# Designing a minibinder against Immunity protein 10

How does a small helical protein grip a surface crowded with negative charge? The site on Immunity protein 10 from Micromonosporaceae is largely a face of β-strands, where aspartates and glutamates mix with nonpolar and aromatic side chains. A partner must accommodate the charged groups, which are costly to strip of water, while covering the greasy patches between them.

Every structure and outcome here is computed, so the effects on binding, however reasonable, remain unmeasured predictions.

Target sequence: MTTQLTARAMGGEQDDDDEVLEAGFSEFEDGTGFALLFQRPTYEPNEQETELGWDTYCLTTGDGKTHYGGLEAVALEGARLSIKLKPGAADILGLDRDIEVDLQVDDDSLRRFGEVFPRVVTWGRAEEVPTISGF

Starting binder sequence: MSSARMDELFRQPREGERILREVLEELGDLAEELDEEEFRDAAREIMSRRSEGLDDRAKSFFKQRMVNAVDQLLAKR

The two are predicted to dock like this:
């Protein structure tokens, strides 16, 4: 199964107060509908966090499901974002493994996402780093 | 324009994660000290106390992350 959607909000930022680097998109500008967020710490996780597997990026859905790691591949081609999840991550997040996103967002939002997203998902445990292209 | 809306979407999960990381050492200690029923009761009390003042969406994110962390800590025993 492949989820097809149009994203109308997208972005990326570093939050210094909470020490997090984050990127994401949502179907609607008001935050309703599909949303997927990608976050990593900007500090080195301590031993306890590492033992829990929190030494990689985190995926969060708009309804609050979370999974640390779990991206297999992500491609950005023009205004189309393609995401492939590992099977276990897809099950936990309640998502199809394949997600295709048409991006109806302003150029600055797309640029911000493109600059930040790779920094989020290429950090941490090597086995969780997806194949990325087009960034 | 779009980045301002993403700031709002990011804020609520971020608040939940911050609080969870603030209490993680205490949760770990309790998981080592208490049996499962006692630990879950203690964790629910922390969850109730620390969710005070959060808006509904932030509270929901925090509670989900707390439950997941509790399950992970119990699974490691």
């Amino acid at each position: 199964m492949t989820t097809q959607l149009t994203a109308r909000a997208m972005g990326g930022e570093q939050d210094d107060d909470d020490e997090v680097l984050e990127a994401g998109f949502s179907e609607f500008e008001d935050g309703t509908g599909f949303a997927l967020l990608f976050q990593r710490p900007t500090y080195e996780p301590n031993e306890q966090e590492t033992e829990l597997g929190w030494d990689t990026y985190c995926l969060t859905t708009g309804d609050g499901k979370t999974h640390y790691g779990g991206l297999e591949a992500v491609a950005l081609e023009g205004a189309r974002l393609s995401i492939k999840l590992k099977p276990g991550a897809a099950d936990i997040l309640g998502l199809d493994r394949d997600i295709e996103v048409d991006l109806q967002v302003d150029d600055d939002s797309l640029r911000r996402f493109g600059e930040v997203f790779p920094r989020v998902v290429t950090w941490g445990r090597a086995e969780e780093v997806p194949t990325i292209s087009g960034f | 324009m779009s980045s301002a809306r993403m700031d709002e979407l990011f804020r609520q999960p971020r608040e939940g994660e911050r609080i969870l990381r603030e209490v993680l050492e205490e949760l770990g200690d309790l998981a080592e000290e208490l049996d499962e029923e006692e630990f879950r009761d203690a964790a629910r009390e922390i969850m109730s106390r620390r969710s005070e003042g959060l808006d509904d969406r932030a509270k929901s994110f925090f509670k989900q992350r707390m439950v997941n962390a509790v399950d992970q800590l119990l699974a490691k025993r």

The 77-residue binder faces the site with helices 1 and 3. Each design is compared with the baseline, the leading design at that point. Swaps are always in the binder, and target residues are identified as such.

## Design 1

Q: What does R18I do in helix 1?

A: Predicted binding is essentially unchanged, and the baseline stays. Arginine forms a salt bridge with the target's D18, whereas isoleucine simply rests against it. That particular charge pair appears dispensable.

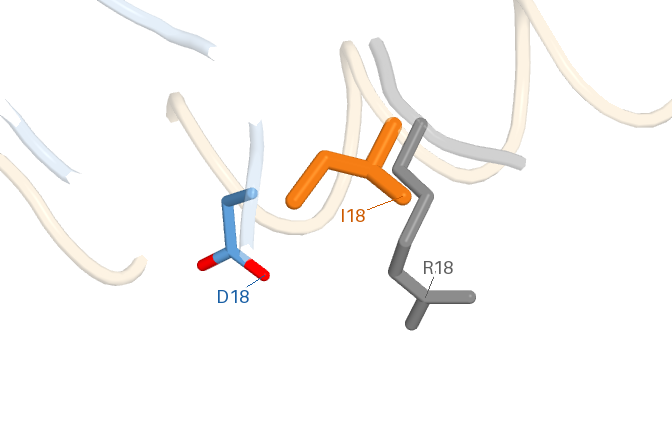
R18I beside the target's D18, with the old side chain gray, the new one orange and target residues blue. Each close-up shows one of several predicted models, with close polar atoms joined by dashes; a bond that most other predictions lack is treated as absent in the text.

## Design 2

Q: How does S2V/R5M/R14E/L24Y fare?

A: It scores far below the baseline, with no reliable placement on the target. In the baseline, R5 pairs with the target's E29, R14 with its E13, D15, D18 and E22, and L24 lies against its L52 and W54. Putting glutamate into that acidic cluster plausibly causes repulsion, but no swap is isolated.

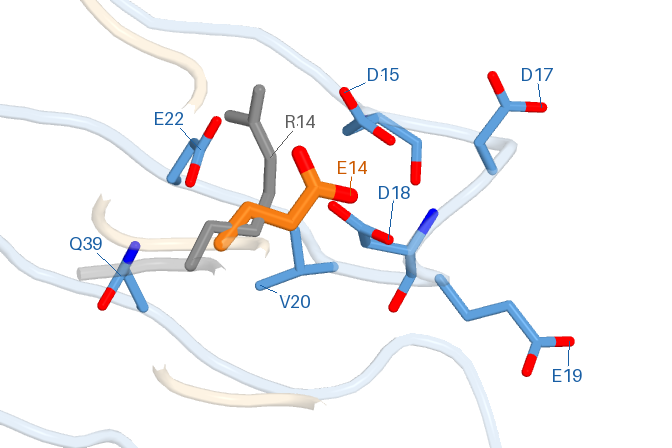
R14E laid onto the earlier pose, near the target's D15, D18, V20 and E22.

## Design 3

Q: What comes of S2H/D7E/F10H/L20V?

A: The result is a large predicted loss and an uncertain pose. The original F10 covers the target's A23, G24 and L37, while L20 meets its W54. A more polar histidine and a shorter valine could each weaken this nonpolar fit, though their effects cannot be separated.

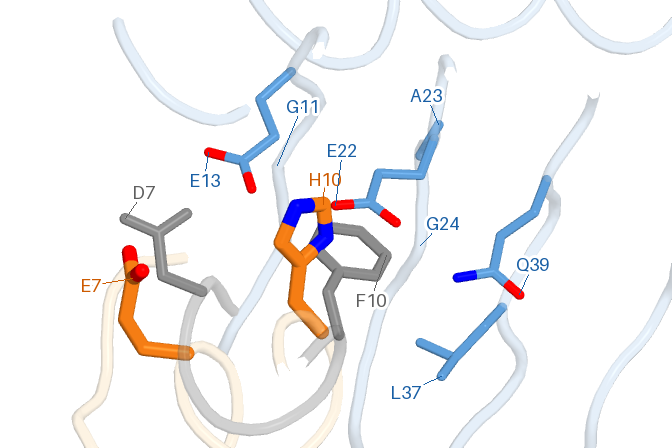
F10H and D7E laid onto the earlier pose, near the target's E13, E22, A23, G24 and L37.

## Design 4

Q: What about L20N alone?

A: Predicted binding is sharply reduced, and the complex cannot be modelled with confidence. Leucine offers the target's W54 a hydrocarbon surface. Asparagine is similar in size but polar, suggesting that this spot needs a greasy side chain.

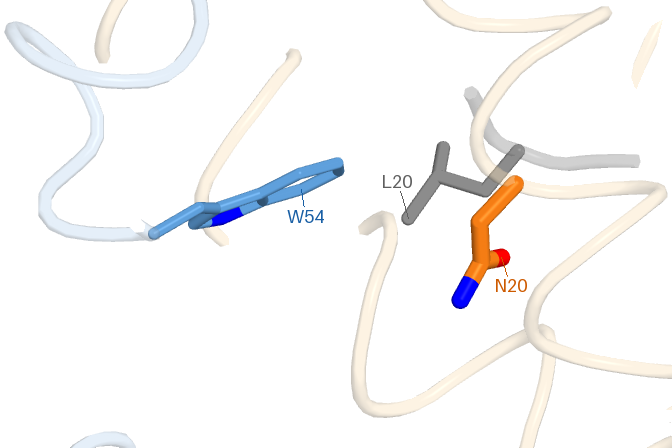
L20N next to the target's W54.

## Design 5

Q: What happens with R65S in helix 3?

A: This is a far poorer predicted binder, lacking a dependable pose. Arginine hydrogen-bonds to the target's T60 and Y68 and lies along its T66. Serine can also form hydrogen bonds, but is probably too short to reach these partners.

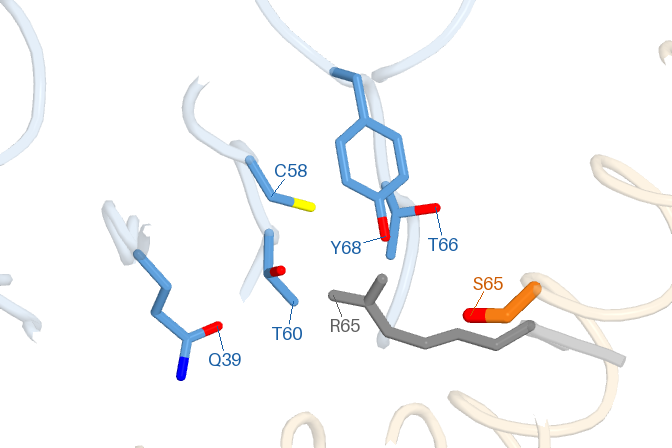
R65S with the target's Q39, C58, T60, T66 and Y68.

## Design 6

Q: How does N68V in helix 3 compare?

A: It brings a predicted gain and becomes the baseline. Asparagine's hydrogen bond to the target's T66 disappears, and valine makes no consistent contact of its own. Elsewhere, the binder's R57 gains a hydrogen bond to the backbone of target G62, and its F61 meets target D63. The helix may sit more favorably, but local contacts do not explain the gain.

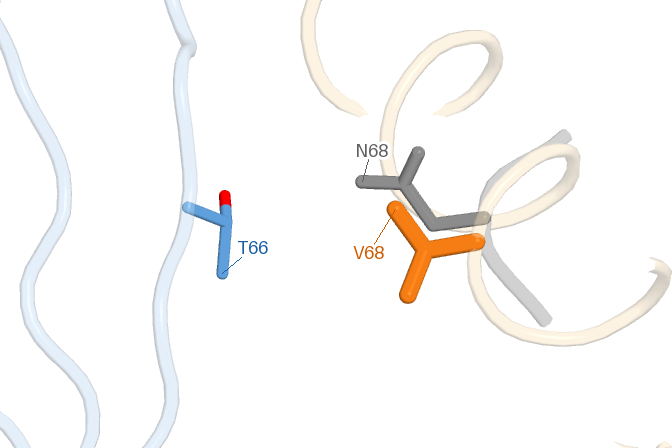
N68V beside the target's T66.

## Design 7

Q: What follows from R21K, which keeps the positive charge in helix 1?

A: The design falls far below the baseline. Arginine touches and hydrogen-bonds to the target's Y43. Lysine leaves it for the target's W54 and a salt bridge with its E19. Charge alone seems insufficient, and arginine's flat, hydrogen-bonding tip may be what counts.

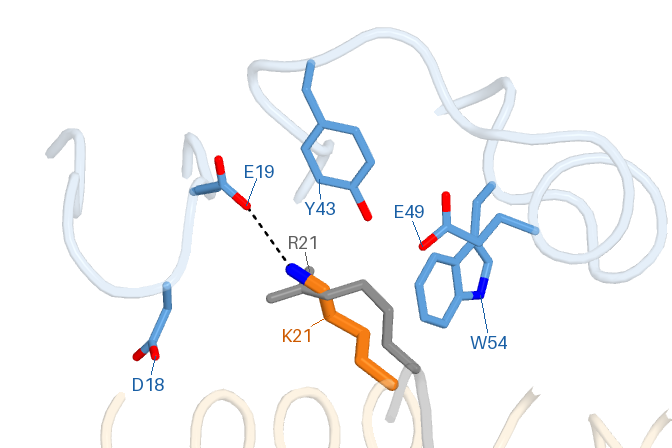
R21K among the target's D18, E19, Y43, E49 and W54.

## Design 8

Q: What is the effect of E25D in helix 1?

A: Predicted binding is reduced. Both acids only graze the target's Q48, but the binder's neighboring L24 loses its backbone hydrogen bond to that residue. Aspartate favors helices less than glutamate does, so it may disturb this stretch.

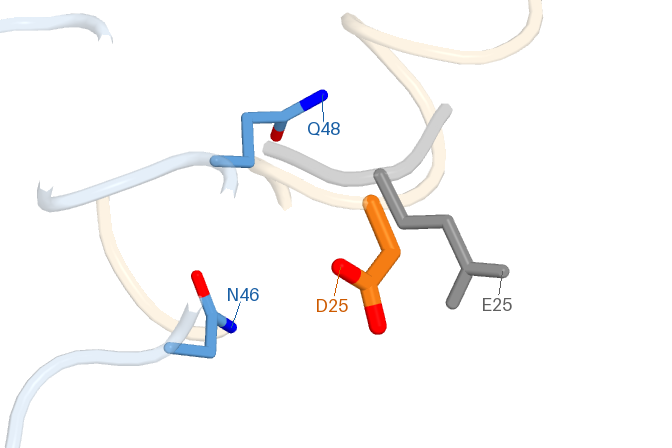
E25D near the target's N46 and Q48.

## Design 9

Q: Does S60I in helix 3 alter the prediction?

A: It scores about level with the baseline, which is retained. Serine and isoleucine alike only brush the target's D63, and contacts elsewhere are both gained and lost. The position seems too peripheral for added bulk to help.

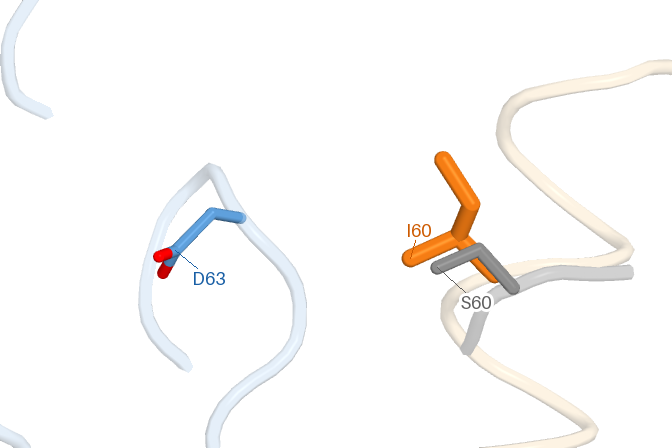
S60I near the target's D63.

## Design 10

Q: Where does S2P/L9E/F61W/L73Y land?

A: It suffers a large predicted loss, with no trustworthy pose. The baseline's L9 touches the target's G31, F61 lies over its G62, D63 and G64, and L73 meets its L52. Added charge at position 9 or larger rings at 61 and 73 might spoil these fits, but the cause is unresolved.

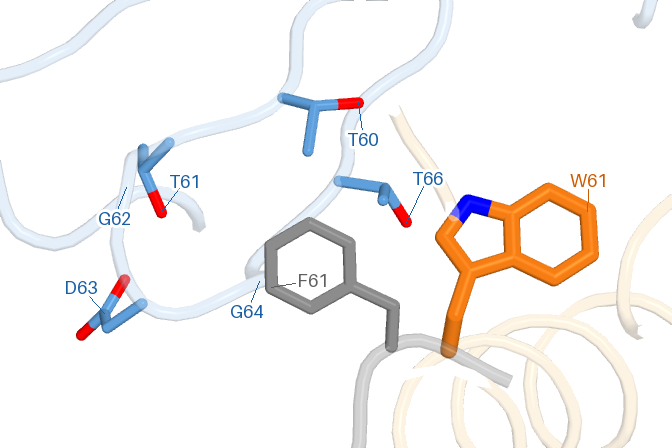
F61W beside the target's T60, G62, D63 and G64.

## Design 11

Q: What does the charge reversal R57E do in helix 3?

A: It makes a poorer predicted binder. Arginine donates a hydrogen bond to the backbone of the target's G62, while glutamate finds no lasting partner. The binder's F61 also slips off target G62 and D63. Losing a donor and adding negative charge near an acidic loop may both contribute.

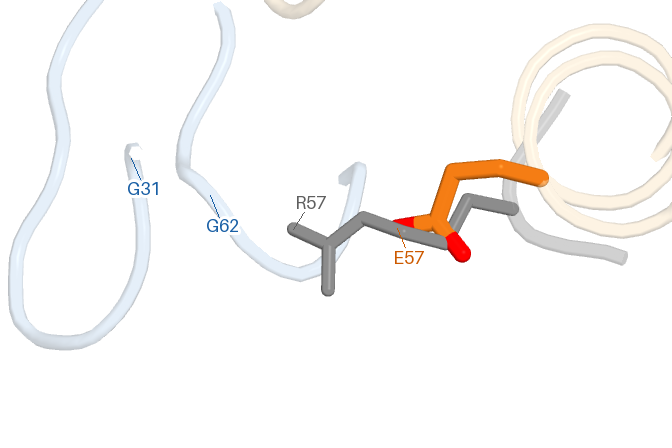
R57E near the target's G31 and G62.

## Design 12

Q: How does an aromatic swap in helix 1, R21Y, perform?

A: Predicted binding is greatly reduced. Tyrosine touches the target's Y43, E49 and W54, yet lacks arginine's hydrogen bond to Y43. Lysine loses that bond too, which suggests it matters more than extra surface contact.

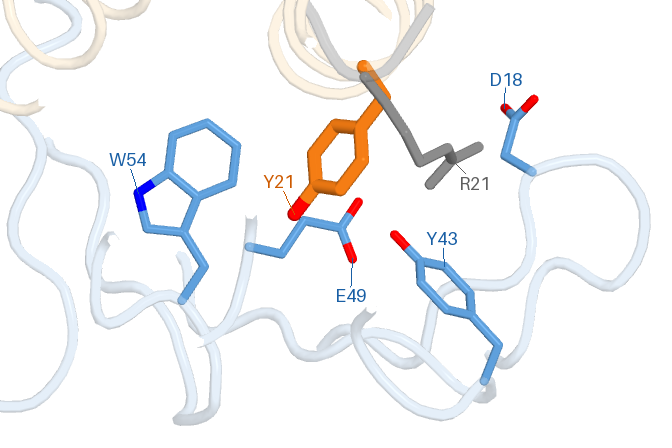
R21Y among the target's D18, Y43, E49 and W54.

## Design 13

Q: What happens when D7E is made by itself in helix 1?

A: There is no clear predicted change, so the baseline holds. Aspartate already sits near the target's negatively charged E13, and the longer glutamate also approaches its D15. Neither relieves the likely repulsion. This swap alone seems unlikely to account for the loss in design 3.

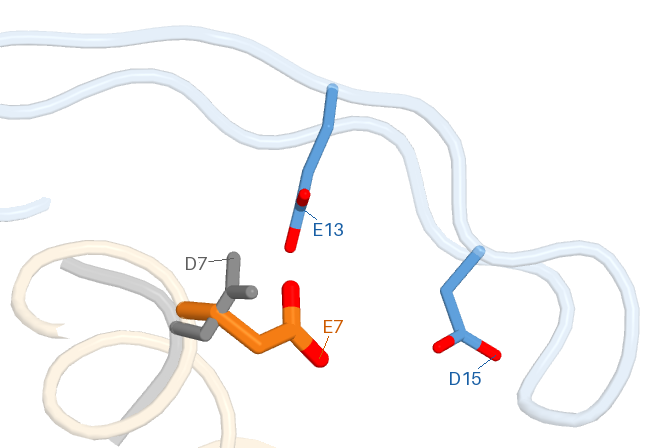
D7E near the target's E13 and D15.

## Design 14

Q: What does P13Q bring to helix 1?

A: Predicted binding is improved, and the swap joins N68V in the baseline. Glutamine preserves proline's contact with the target's L37 and adds a hydrogen bond to its Q39. It also restores the backbone NH that proline lacks, which may steady the helix.

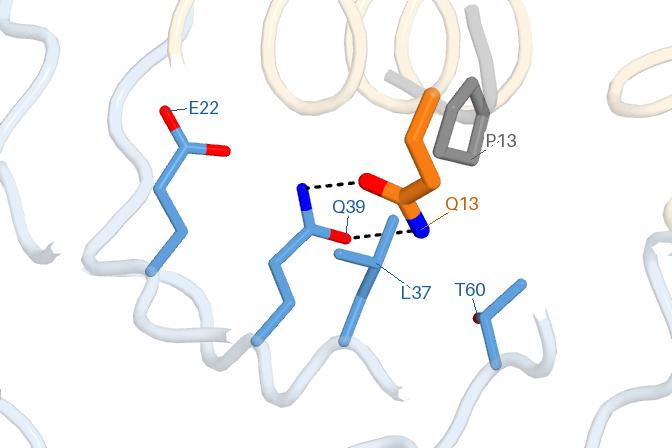
P13Q with the target's E22, L37, Q39 and T60.

## Design 15

Q: How does S2R/R18K/L24Q/V68Y compare?

A: It scores below the baseline. The new K18 keeps the salt bridge to target D18, and tyrosine at 68 gains contact with the target's T66, H67 and Y68. Glutamine at 24, however, gives up leucine's contact with target L52. That lost nonpolar fit may outweigh the additions, though the swaps are tested only together.

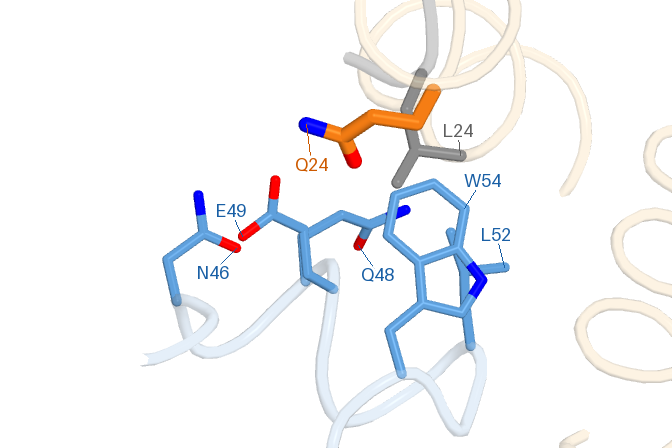
L24Q among the target's Q48, E49, L52 and W54.

## Design 16

Q: What results from E17L in helix 1?

A: This is a better predicted binder, and it becomes the baseline. Glutamate only skims the target's Q39 and Y68, whereas leucine settles against its W54, as does the binder's R21. Covering the indole ring and removing a negative charge opposite an acidic surface could both help.

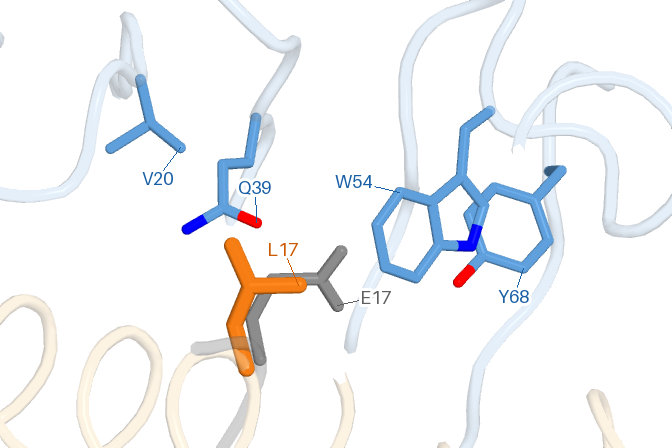
E17L with the target's V20, Q39, W54 and Y68.

## Design 17

Q: What is the outcome of S3P/M6I/V67Q/K76N?

A: The set yields a predicted gain and is kept. Isoleucine retains methionine's contacts with the target's M10, G24 and F25, though not its A9. N76 hydrogen-bonds to the backbone of target E51, replacing lysine's salt bridge to that residue. P3 and Q67 make no persistent target contact. The binder's Q64 gains hydrogen bonds to the backbone of target D63 and K65, while its L17 and R21 leave target W54. No single swap can take the credit.

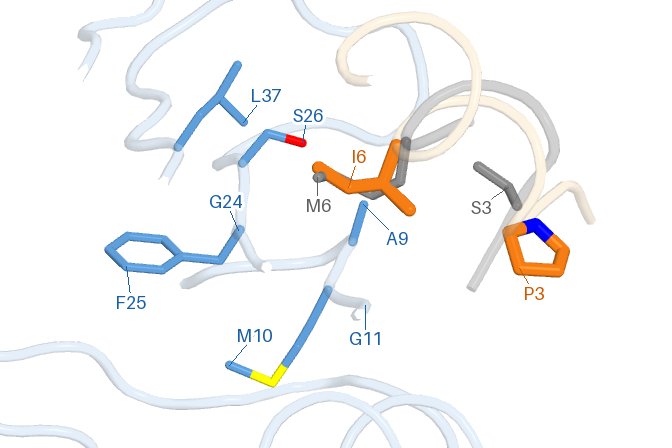
M6I and S3P near the target's A9, M10, G24 and F25.

## The resulting binder

Design 17 is the best overall, carrying S3P/M6I/P13Q/E17L/V67Q/N68V/K76N. It scores far above the start, and its interface is predicted with confidence.

Final binder sequence: MSPARIDELFRQQREGLRILREVLEELGDLAEELDEEEFRDAAREIMSRRSEGLDDRAKSFFKQRMQVAVDQLLANR

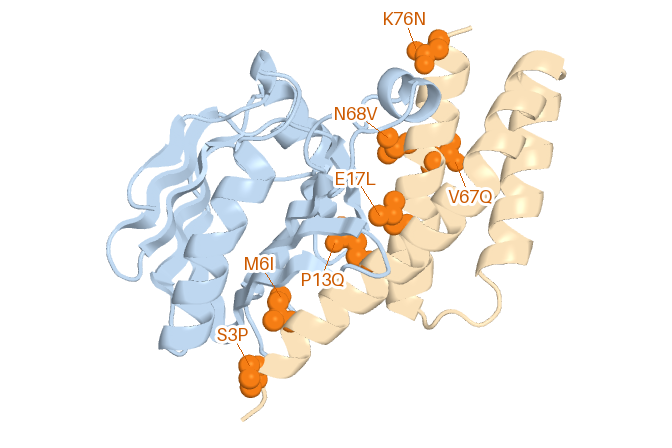
The final complex, with the target pale blue, the binder pale orange and side chains that differ from the start as orange spheres.

## What this target wants

The predictions favor nonpolar patches flanked by long hydrogen-bond donors. The clearest evidence supports binder L20 against target W54, R21 bonding to target Y43, and R65 reaching target Y68 and its neighbors. A polar side chain at 20, lysine or tyrosine at 21, and serine at 65 all bring large predicted losses.

In the final model, I6 and F10 cover the strands around target G24, R14 engages the acidic cluster, F61 meets target L37, T60 and G64, and L24 and L73 touch target L52. These positions change only in combinations, so their individual requirements are less certain.

Single swaps favor glutamine over proline at 13, leucine over glutamate at 17, and valine over asparagine at 68, while positions 18 and 60 tolerate isoleucine. The predictions argue against glutamate at 57, aspartate at 25, and assuming that an extra salt bridge or more contact will strengthen binding.